Designing a minibinder against a cyclic nucleotide-binding protein

The target was a cyclic nucleotide-binding domain-containing protein from Desulfosarcina.

Target sequence: MESAASIPLTDRILHLKNIEIFADLSVNELAAVASVTQEAFFDAGDVVFREGDHGDTLFLILDGDVAVIKDCNVDKAIELDSIGAGDYFGEMALFGDDRRSATIQVKNEARFLTLHKLELQEIVREYPQIALHVCRVLSMRIRRLHGKISDHSC

Starting binder sequence: DLERYMRLFEARIREAVRAGVPFPEAFDAQMDIYRREEGYVMDSVRLYFNQRLAAYYRQLERERAA

The two are predicted to dock like this:
Amino acid sequence: MESAASIPLTDRILHLKNIEIFADLSVNELAAVASVTQEAFFDAGDVVFREGDHGDTLFLILDGDVAVIKDCNVDKAIELDSIGAGDYFGEMALFGDDRRSATIQVKNEARFLTLHKLELQEIVREYPQIALHVCRVLSMRIRRLHGKISDHSC
Amino acid sequence: DLERYMRLFEARIREAVRAGVPFPEAFDAQMDIYRREEGYVMDSVRLYFNQRLAAYYRQLERERAA
Repeated sequence: MESAASIPLTDRILHLKNIEIFADLSVNELAAVASVTQEAFFDAGDVVFREGDHGDTLFLILDGDVAVIKDCNVDKAIELDSIGAGDYFGEMALFGDDRRSATIQVKNEARFLTLHKLELQEIVREYPQIALHVCRVLSMRIRRLHGKISDHSC
Repeated sequence: DLERYMRLFEARIREAVRAGVPFPEAFDAQMDIYRREEGYVMDSVRLYFNQRLAAYYRQLERERAA
């Protein structure tokens, strides 16, 4: 049975400051987000979600590493990326109901804070500037991942 | 009913792990059953089951190691 002894709010605020998507939030904004997060723990090999699942949760990596895997119809899994503490995944669930485009598998023991999209939506109603900060970070990430369209990538 | 699924999944995962199937694989098999019966899997539902069943599995492993 999982204990109710979660990370104290002040510690969660400090952890959130180290997560790219929330790094520029004010202390009050961080506290609001932290107050609705839940802790999750995964062992090596665990699958957090699979390609094709319906997304509704943002995952914030406190510790550990995860692999971003494309299953290729289960015959040929390809690891596209590996991300760790200070990063995040599952962010598309916050702004759409699209199915997950990749599988997330834990490479080594990992600890996350999780944030359900409905909780974030309520926080954004109180602190609308959070949405602006998040959009800015996501926009920059998209540009980095795809390279420049104006370049030679077709 | 999540409680009904939880009891079934616990039993099936225990059997699979005892037969040598790693927990992540055994757990995924139960999520496939859930998806088939309910039509889809939400991240929050997978998270709910994973966190509770992984805790059960870790407890079982601790008891076997003792």

All structures and changes in binding described here were computed, and none was measured.

The first mutant placed threonine at binder position 43 instead of aspartate, and leucine in place of Arg58, both in helix 3. It was predicted to weaken binding greatly. Binder Asp43 had formed a salt bridge with target Arg100 and packed against target Phe49 and Gly55, while Arg58 had paired with the target's own Asp43. The mutant could not be placed reliably on the target, plausibly because both charge pairs were removed. The starting sequence remained the working design.

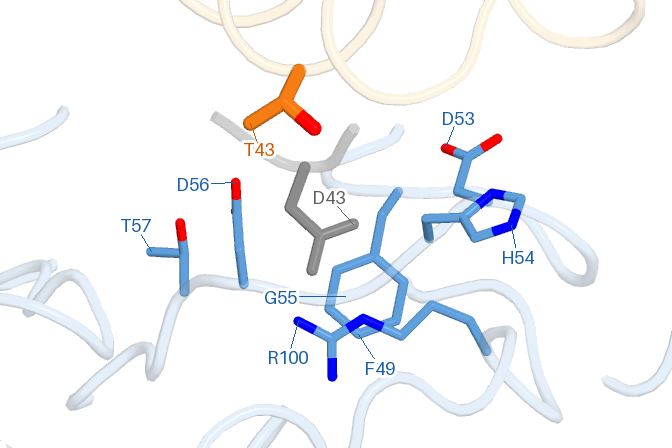
Threonine (orange) in place of binder Asp43 (gray), overlaid on the earlier pose, with target residues including His54 and Arg100 in blue. Here and below, any dashes link polar atoms that lie close in one sampled model; the description keeps to bonds found in a majority of the models.

Lysine in place of binder Val41, with tryptophan in place of Gln51, was predicted to be very harmful. Val41, in the loop before helix 3, had rested against target Asp53. Gln51, in that helix, had touched target Ala40 and hydrogen-bonded to the backbone of target Phe41. A bulky indole may fit poorly there, but no dependable complex emerged and neither mutation could be blamed alone. Both were dropped.

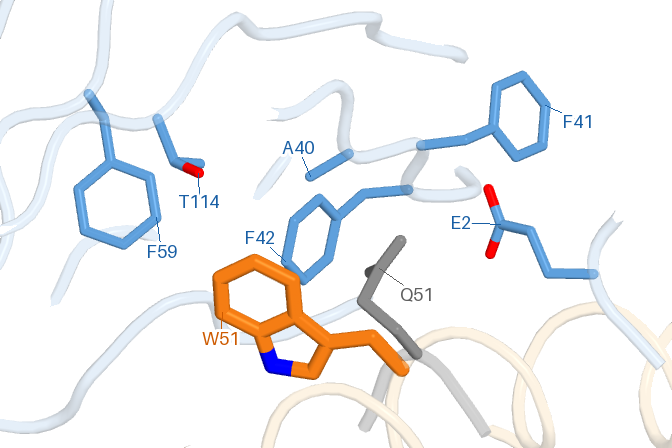
Tryptophan in place of binder Gln51, overlaid on the earlier pose near target Ala40, Phe41 and Phe42.

On its own, tyrosine in place of binder Arg58 was predicted to weaken binding sharply and was rejected. The binding mode became uncertain. A neutral ring cannot reproduce the salt bridge to target Asp43, and it may also be harder to accommodate than a flexible chain.

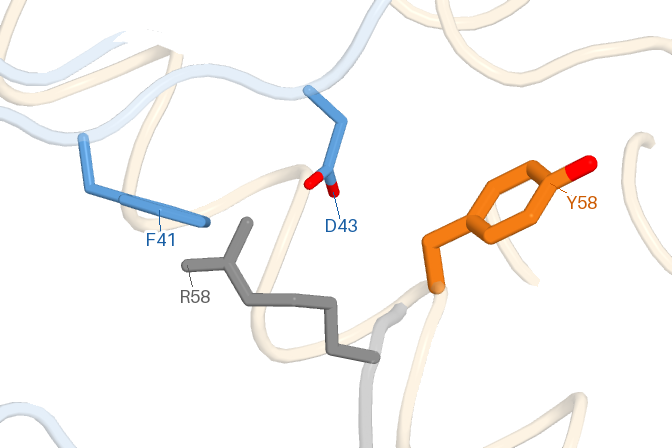
Tyrosine in place of binder Arg58, overlaid on the earlier pose beside target Phe41 and Asp43.

The next mutant combined phenylalanine in place of binder Gln51 with tyrosine in place of Arg58, and predicted binding was far weaker than for the working design. It had no convincing placement and was discarded. Phenylalanine lacks the amide that had bonded to the backbone of target Phe41, but the tyrosine alone had been enough for a large loss.

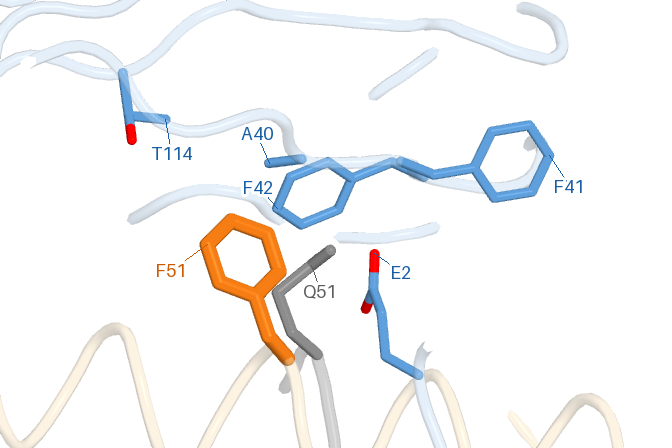
Phenylalanine in place of binder Gln51, overlaid on the earlier pose near target Ala40, Phe41 and Phe42.

Isoleucine in place of binder Leu47, together with asparagine in place of Arg58, was predicted to be harmful and was not kept. Leu47, in helix 3, had nestled against target Phe42, Phe59 and Thr114. Isoleucine branches closer to the backbone and might fit this largely hydrophobic patch less well, while asparagine offers target Asp43 no charge. The modelled complex was too uncertain to confirm either explanation.

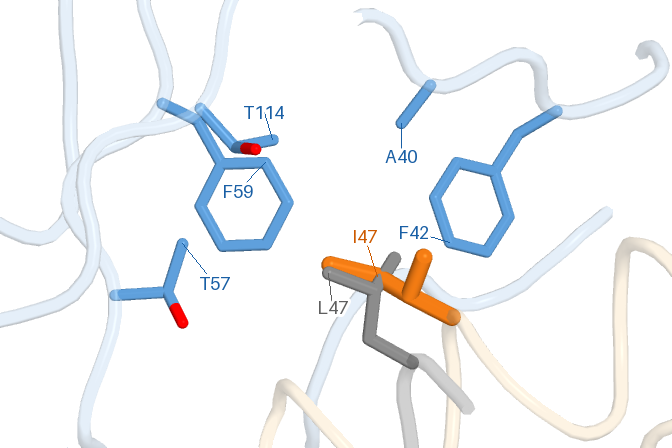
Isoleucine in place of binder Leu47, with target Phe42, Phe59 and Thr114.

Lysine in place of binder Arg46 was predicted to weaken binding severely. From helix 3, the arginine had lain against target Phe49 and Arg50 and formed a salt bridge with target Asp53. Lysine preserved the charge yet gave no reliable complex, which suggested a need for the reach, flat face or multiple hydrogen-bond donors of the guanidinium group. Arginine stayed.

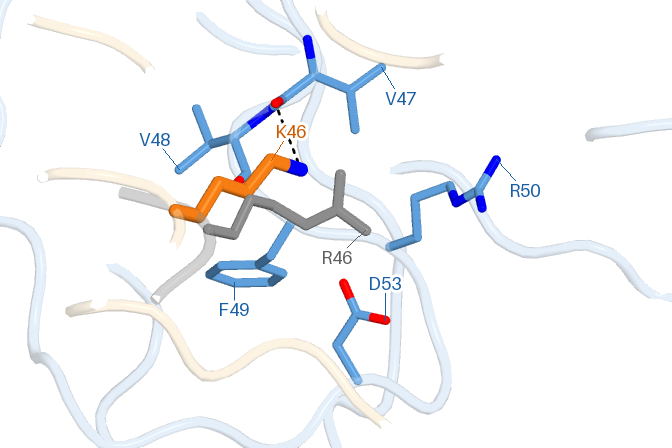
Lysine in place of binder Arg46, with target Phe49, Arg50 and Asp53.

In helix 2, lysine in place of binder Arg35 was predicted to be harmless but brought no gain. Arg35 had also formed a salt bridge with target Asp53, whereas the lysine made no lasting contact. That bridge therefore seemed to contribute little. The working design was left as it was.

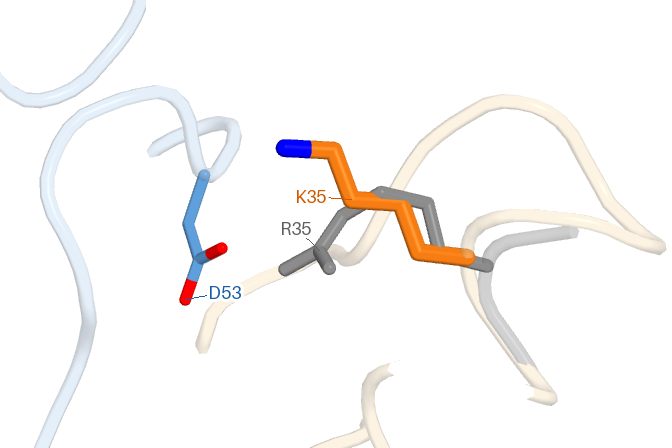
Lysine in place of binder Arg35, with target Asp53.

Tyrosine in place of binder Met42 and arginine in place of Ala54 were together predicted to strengthen binding. In the loop, tyrosine lay against target His54 and Asp56, as methionine had. In helix 3, where alanine had made no stable contact, Arg54 formed salt bridges with target Asp43 and Asp46 and a hydrogen bond to the backbone of target Phe41. Among other shifts, binder Arg46 moved from target Phe49 to Val47, and binder Val41 lost its packing against target Asp53. The new charge pairs offered a likely explanation, although neither mutation was tested alone. Both entered the working design.

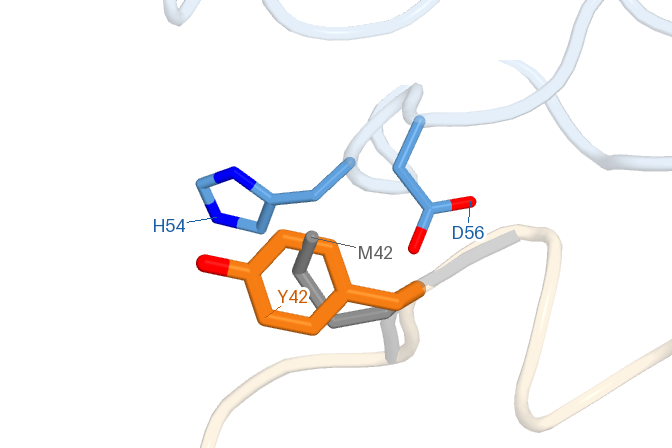
Tyrosine in place of binder Met42, with target His54 and Asp56.

With glutamate in place of binder Ser44 and methionine in place of Gln51, predicted binding weakened greatly. Ser44, near the start of helix 3, had hydrogen-bonded to target Asp56 through both backbone and side chain. Glutamate may have been crowded or repelled there, and methionine lacks the amide that had engaged target Phe41. No trustworthy arrangement was found, and the pair was set aside.

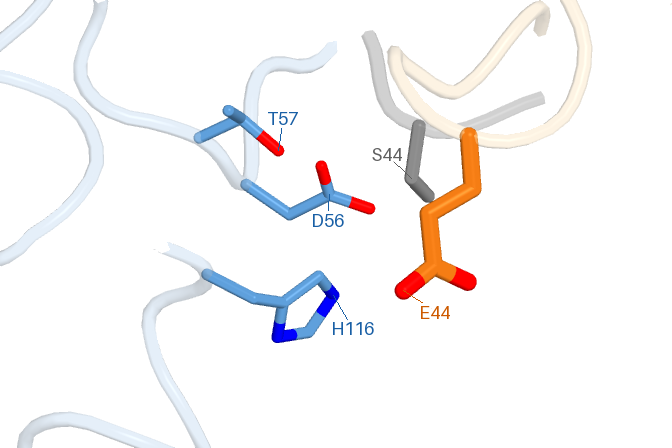
Glutamate in place of binder Ser44, with target Asp56, Thr57 and His116.

Isoleucine in place of binder Val41 was predicted to be helpful and was carried forward. It kept the backbone hydrogen bond with target His54 and restored packing against target Asp53, probably through the reach of its extra carbon. The gain came even though binder Asp43 lost contact with target Phe59, and binder Arg54 lost its hydrogen bond to target Phe41 and its bridge to target Asp46.

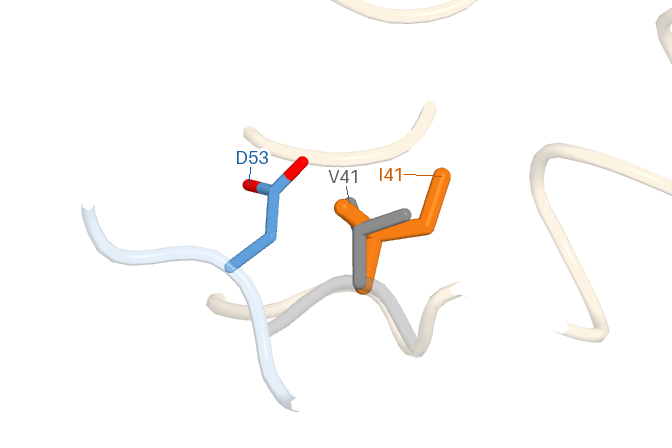
Isoleucine in place of binder Val41, with target Asp53.

Histidine in place of binder Asn50, in helix 3, was predicted to strengthen binding. Like asparagine, it sat against target Phe42, but it added a hydrogen bond to target Asp46. An imidazole ring, both aromatic and polar, appeared well suited to a site between a phenyl ring and a carboxylate. His50 joined the working design.

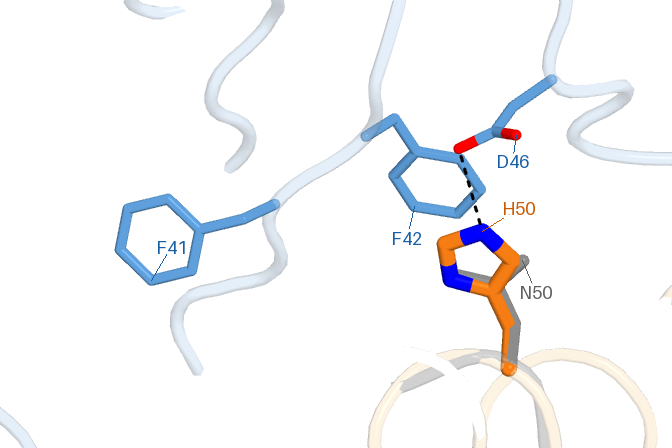
Histidine in place of binder Asn50, with target Phe41, Phe42 and Asp46.

A mutant with leucine in place of binder Gln51 and isoleucine in place of Arg58 was predicted to weaken binding. Gln51 had engaged target Ala40 and Phe41, and Arg58 target Asp43, but neither replacement held a steady contact. Hydrocarbon side chains seemed poor partners for the backbone and carboxylate presented there, and both original residues were retained.

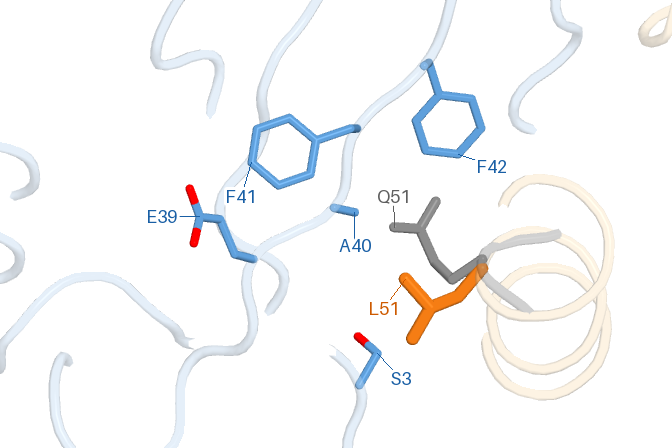
Leucine in place of binder Gln51, with target Ala40, Phe41 and Phe42.

Arginine in place of binder Phe23, along with lysine in place of Asp43, was predicted to be very harmful. Phe23, in helix 2, had only grazed target Asp46. Binder Asp43 had paired with target Arg100 and hydrogen-bonded to the target backbone at His54 and Asp56. Reversing its charge beside Arg100 seemed the likelier cause, though the mutations were not separated and the binder's position was unresolved. Neither was kept.

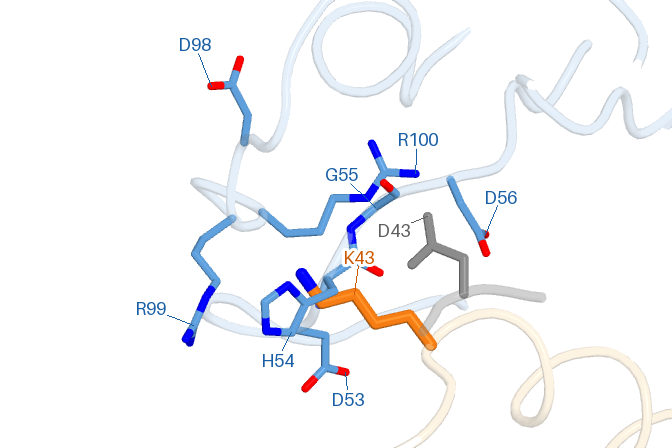
Lysine in place of binder Asp43, overlaid on the earlier pose near target His54, Asp56 and Arg100.

Histidine in place of binder Ser44, paired with tyrosine in place of Arg54, weakened predicted binding by a wide margin. The small serine had bonded to target Asp56, and Arg54 had leaned on target Phe41 while bridging to target Asp43. Crowding at the first site or loss of charge at the second could explain the lack of a well-defined complex. The mutant was rejected.

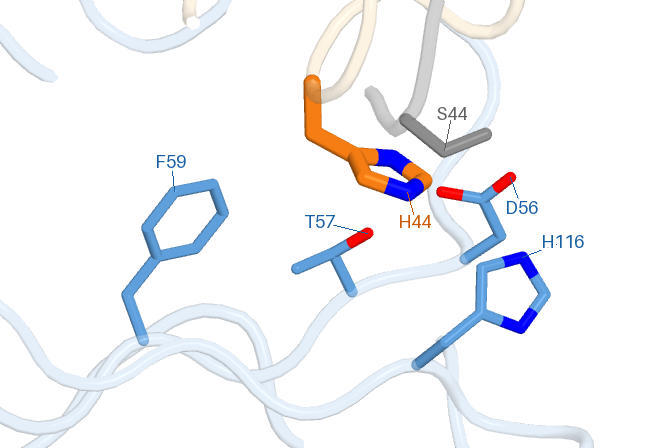
Histidine in place of binder Ser44, overlaid on the earlier pose near target Asp56, Phe59 and His116.

Threonine in place of Tyr40, in the binder's loop, was predicted to leave binding about the same. It preserved the packing against target His54 and added a hydrogen bond to it, while binder Asp43 gained one to the backbone of target Thr57. The contacts did not explain why these additions brought no benefit. Tyr40 remained.

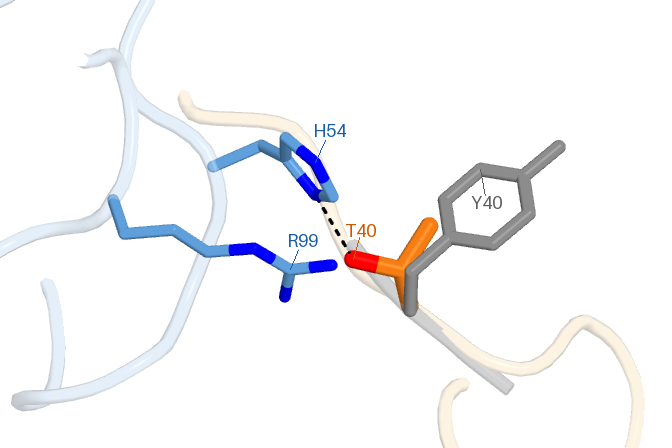
Threonine in place of binder Tyr40, with target His54 and Arg99.

Serine in place of binder Pro24 and glutamate in place of Asp28, both in helix 2, were predicted to be helpful. Proline had touched target Gly45 and Asp46, and serine kept only the latter contact. Glutamate maintained the salt bridge with target Arg50 and also reached target Val47, while binder Arg46 regained its packing against target Phe49. The longer acid may have spanned the gap better, but the credit belonged to the pair, and both were adopted.

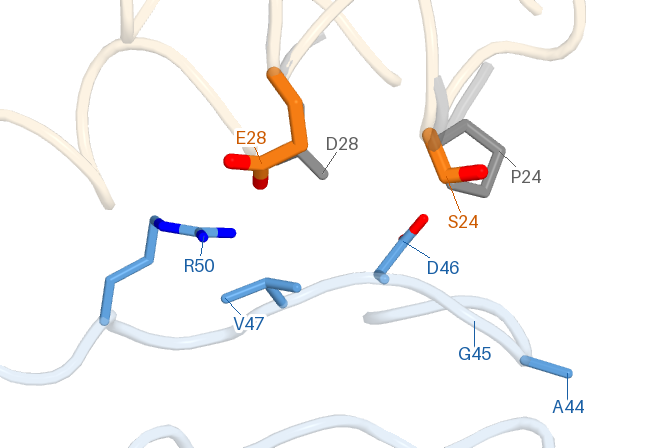
Serine in place of binder Pro24 and glutamate in place of binder Asp28, with target Gly45, Asp46, Val47 and Arg50.

This last mutant was the best design overall, carrying Ser24, Glu28, Ile41, Tyr42, His50 and Arg54. Its interface was modelled with confidence, and its predicted binding was far stronger than that of the starting design.

Final binder sequence: DLERYMRLFEARIREAVRAGVPFSEAFEAQMDIYRREEGYIYDSVRLYFHQRLRAYYRQLERERAA

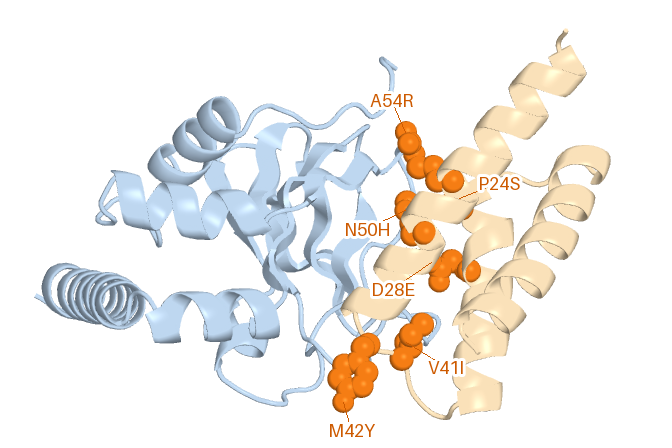
The final complex, with the target in pale blue, the binder in pale orange and the side chains that differ from the start as orange spheres.

The predictions favored an interface carried by binder helix 3. Its near end offered an acidic Asp43 to target Arg100 and a small, polar Ser44 to target Asp56. Binder Arg46 finally lay along target Val47, Val48 and Phe49, hydrogen-bonding to the backbone of the first two. In the middle, binder Leu47 covered the patch around target Phe42 and Phe59, while binder His50 and Gln51 supplied hydrogen bonds beside it. At the far end, binder Arg54 and Arg58 presented positive charge to target Asp43.

Around that helix, the predictions favored isoleucine over valine at binder position 41 and, each as part of a pair, an aromatic Tyr42, a small Ser24 and the longer acid Glu28. Binder positions 35 and 40 tolerated the one change tried at each. The clearest things to avoid were lysine at binder position 46 and tyrosine at 58. On the less direct evidence of double mutants, the predictions also disfavored removing the acid at 43, enlarging Ser44, making 51 hydrophobic and giving up the positive charge at 54 or 58.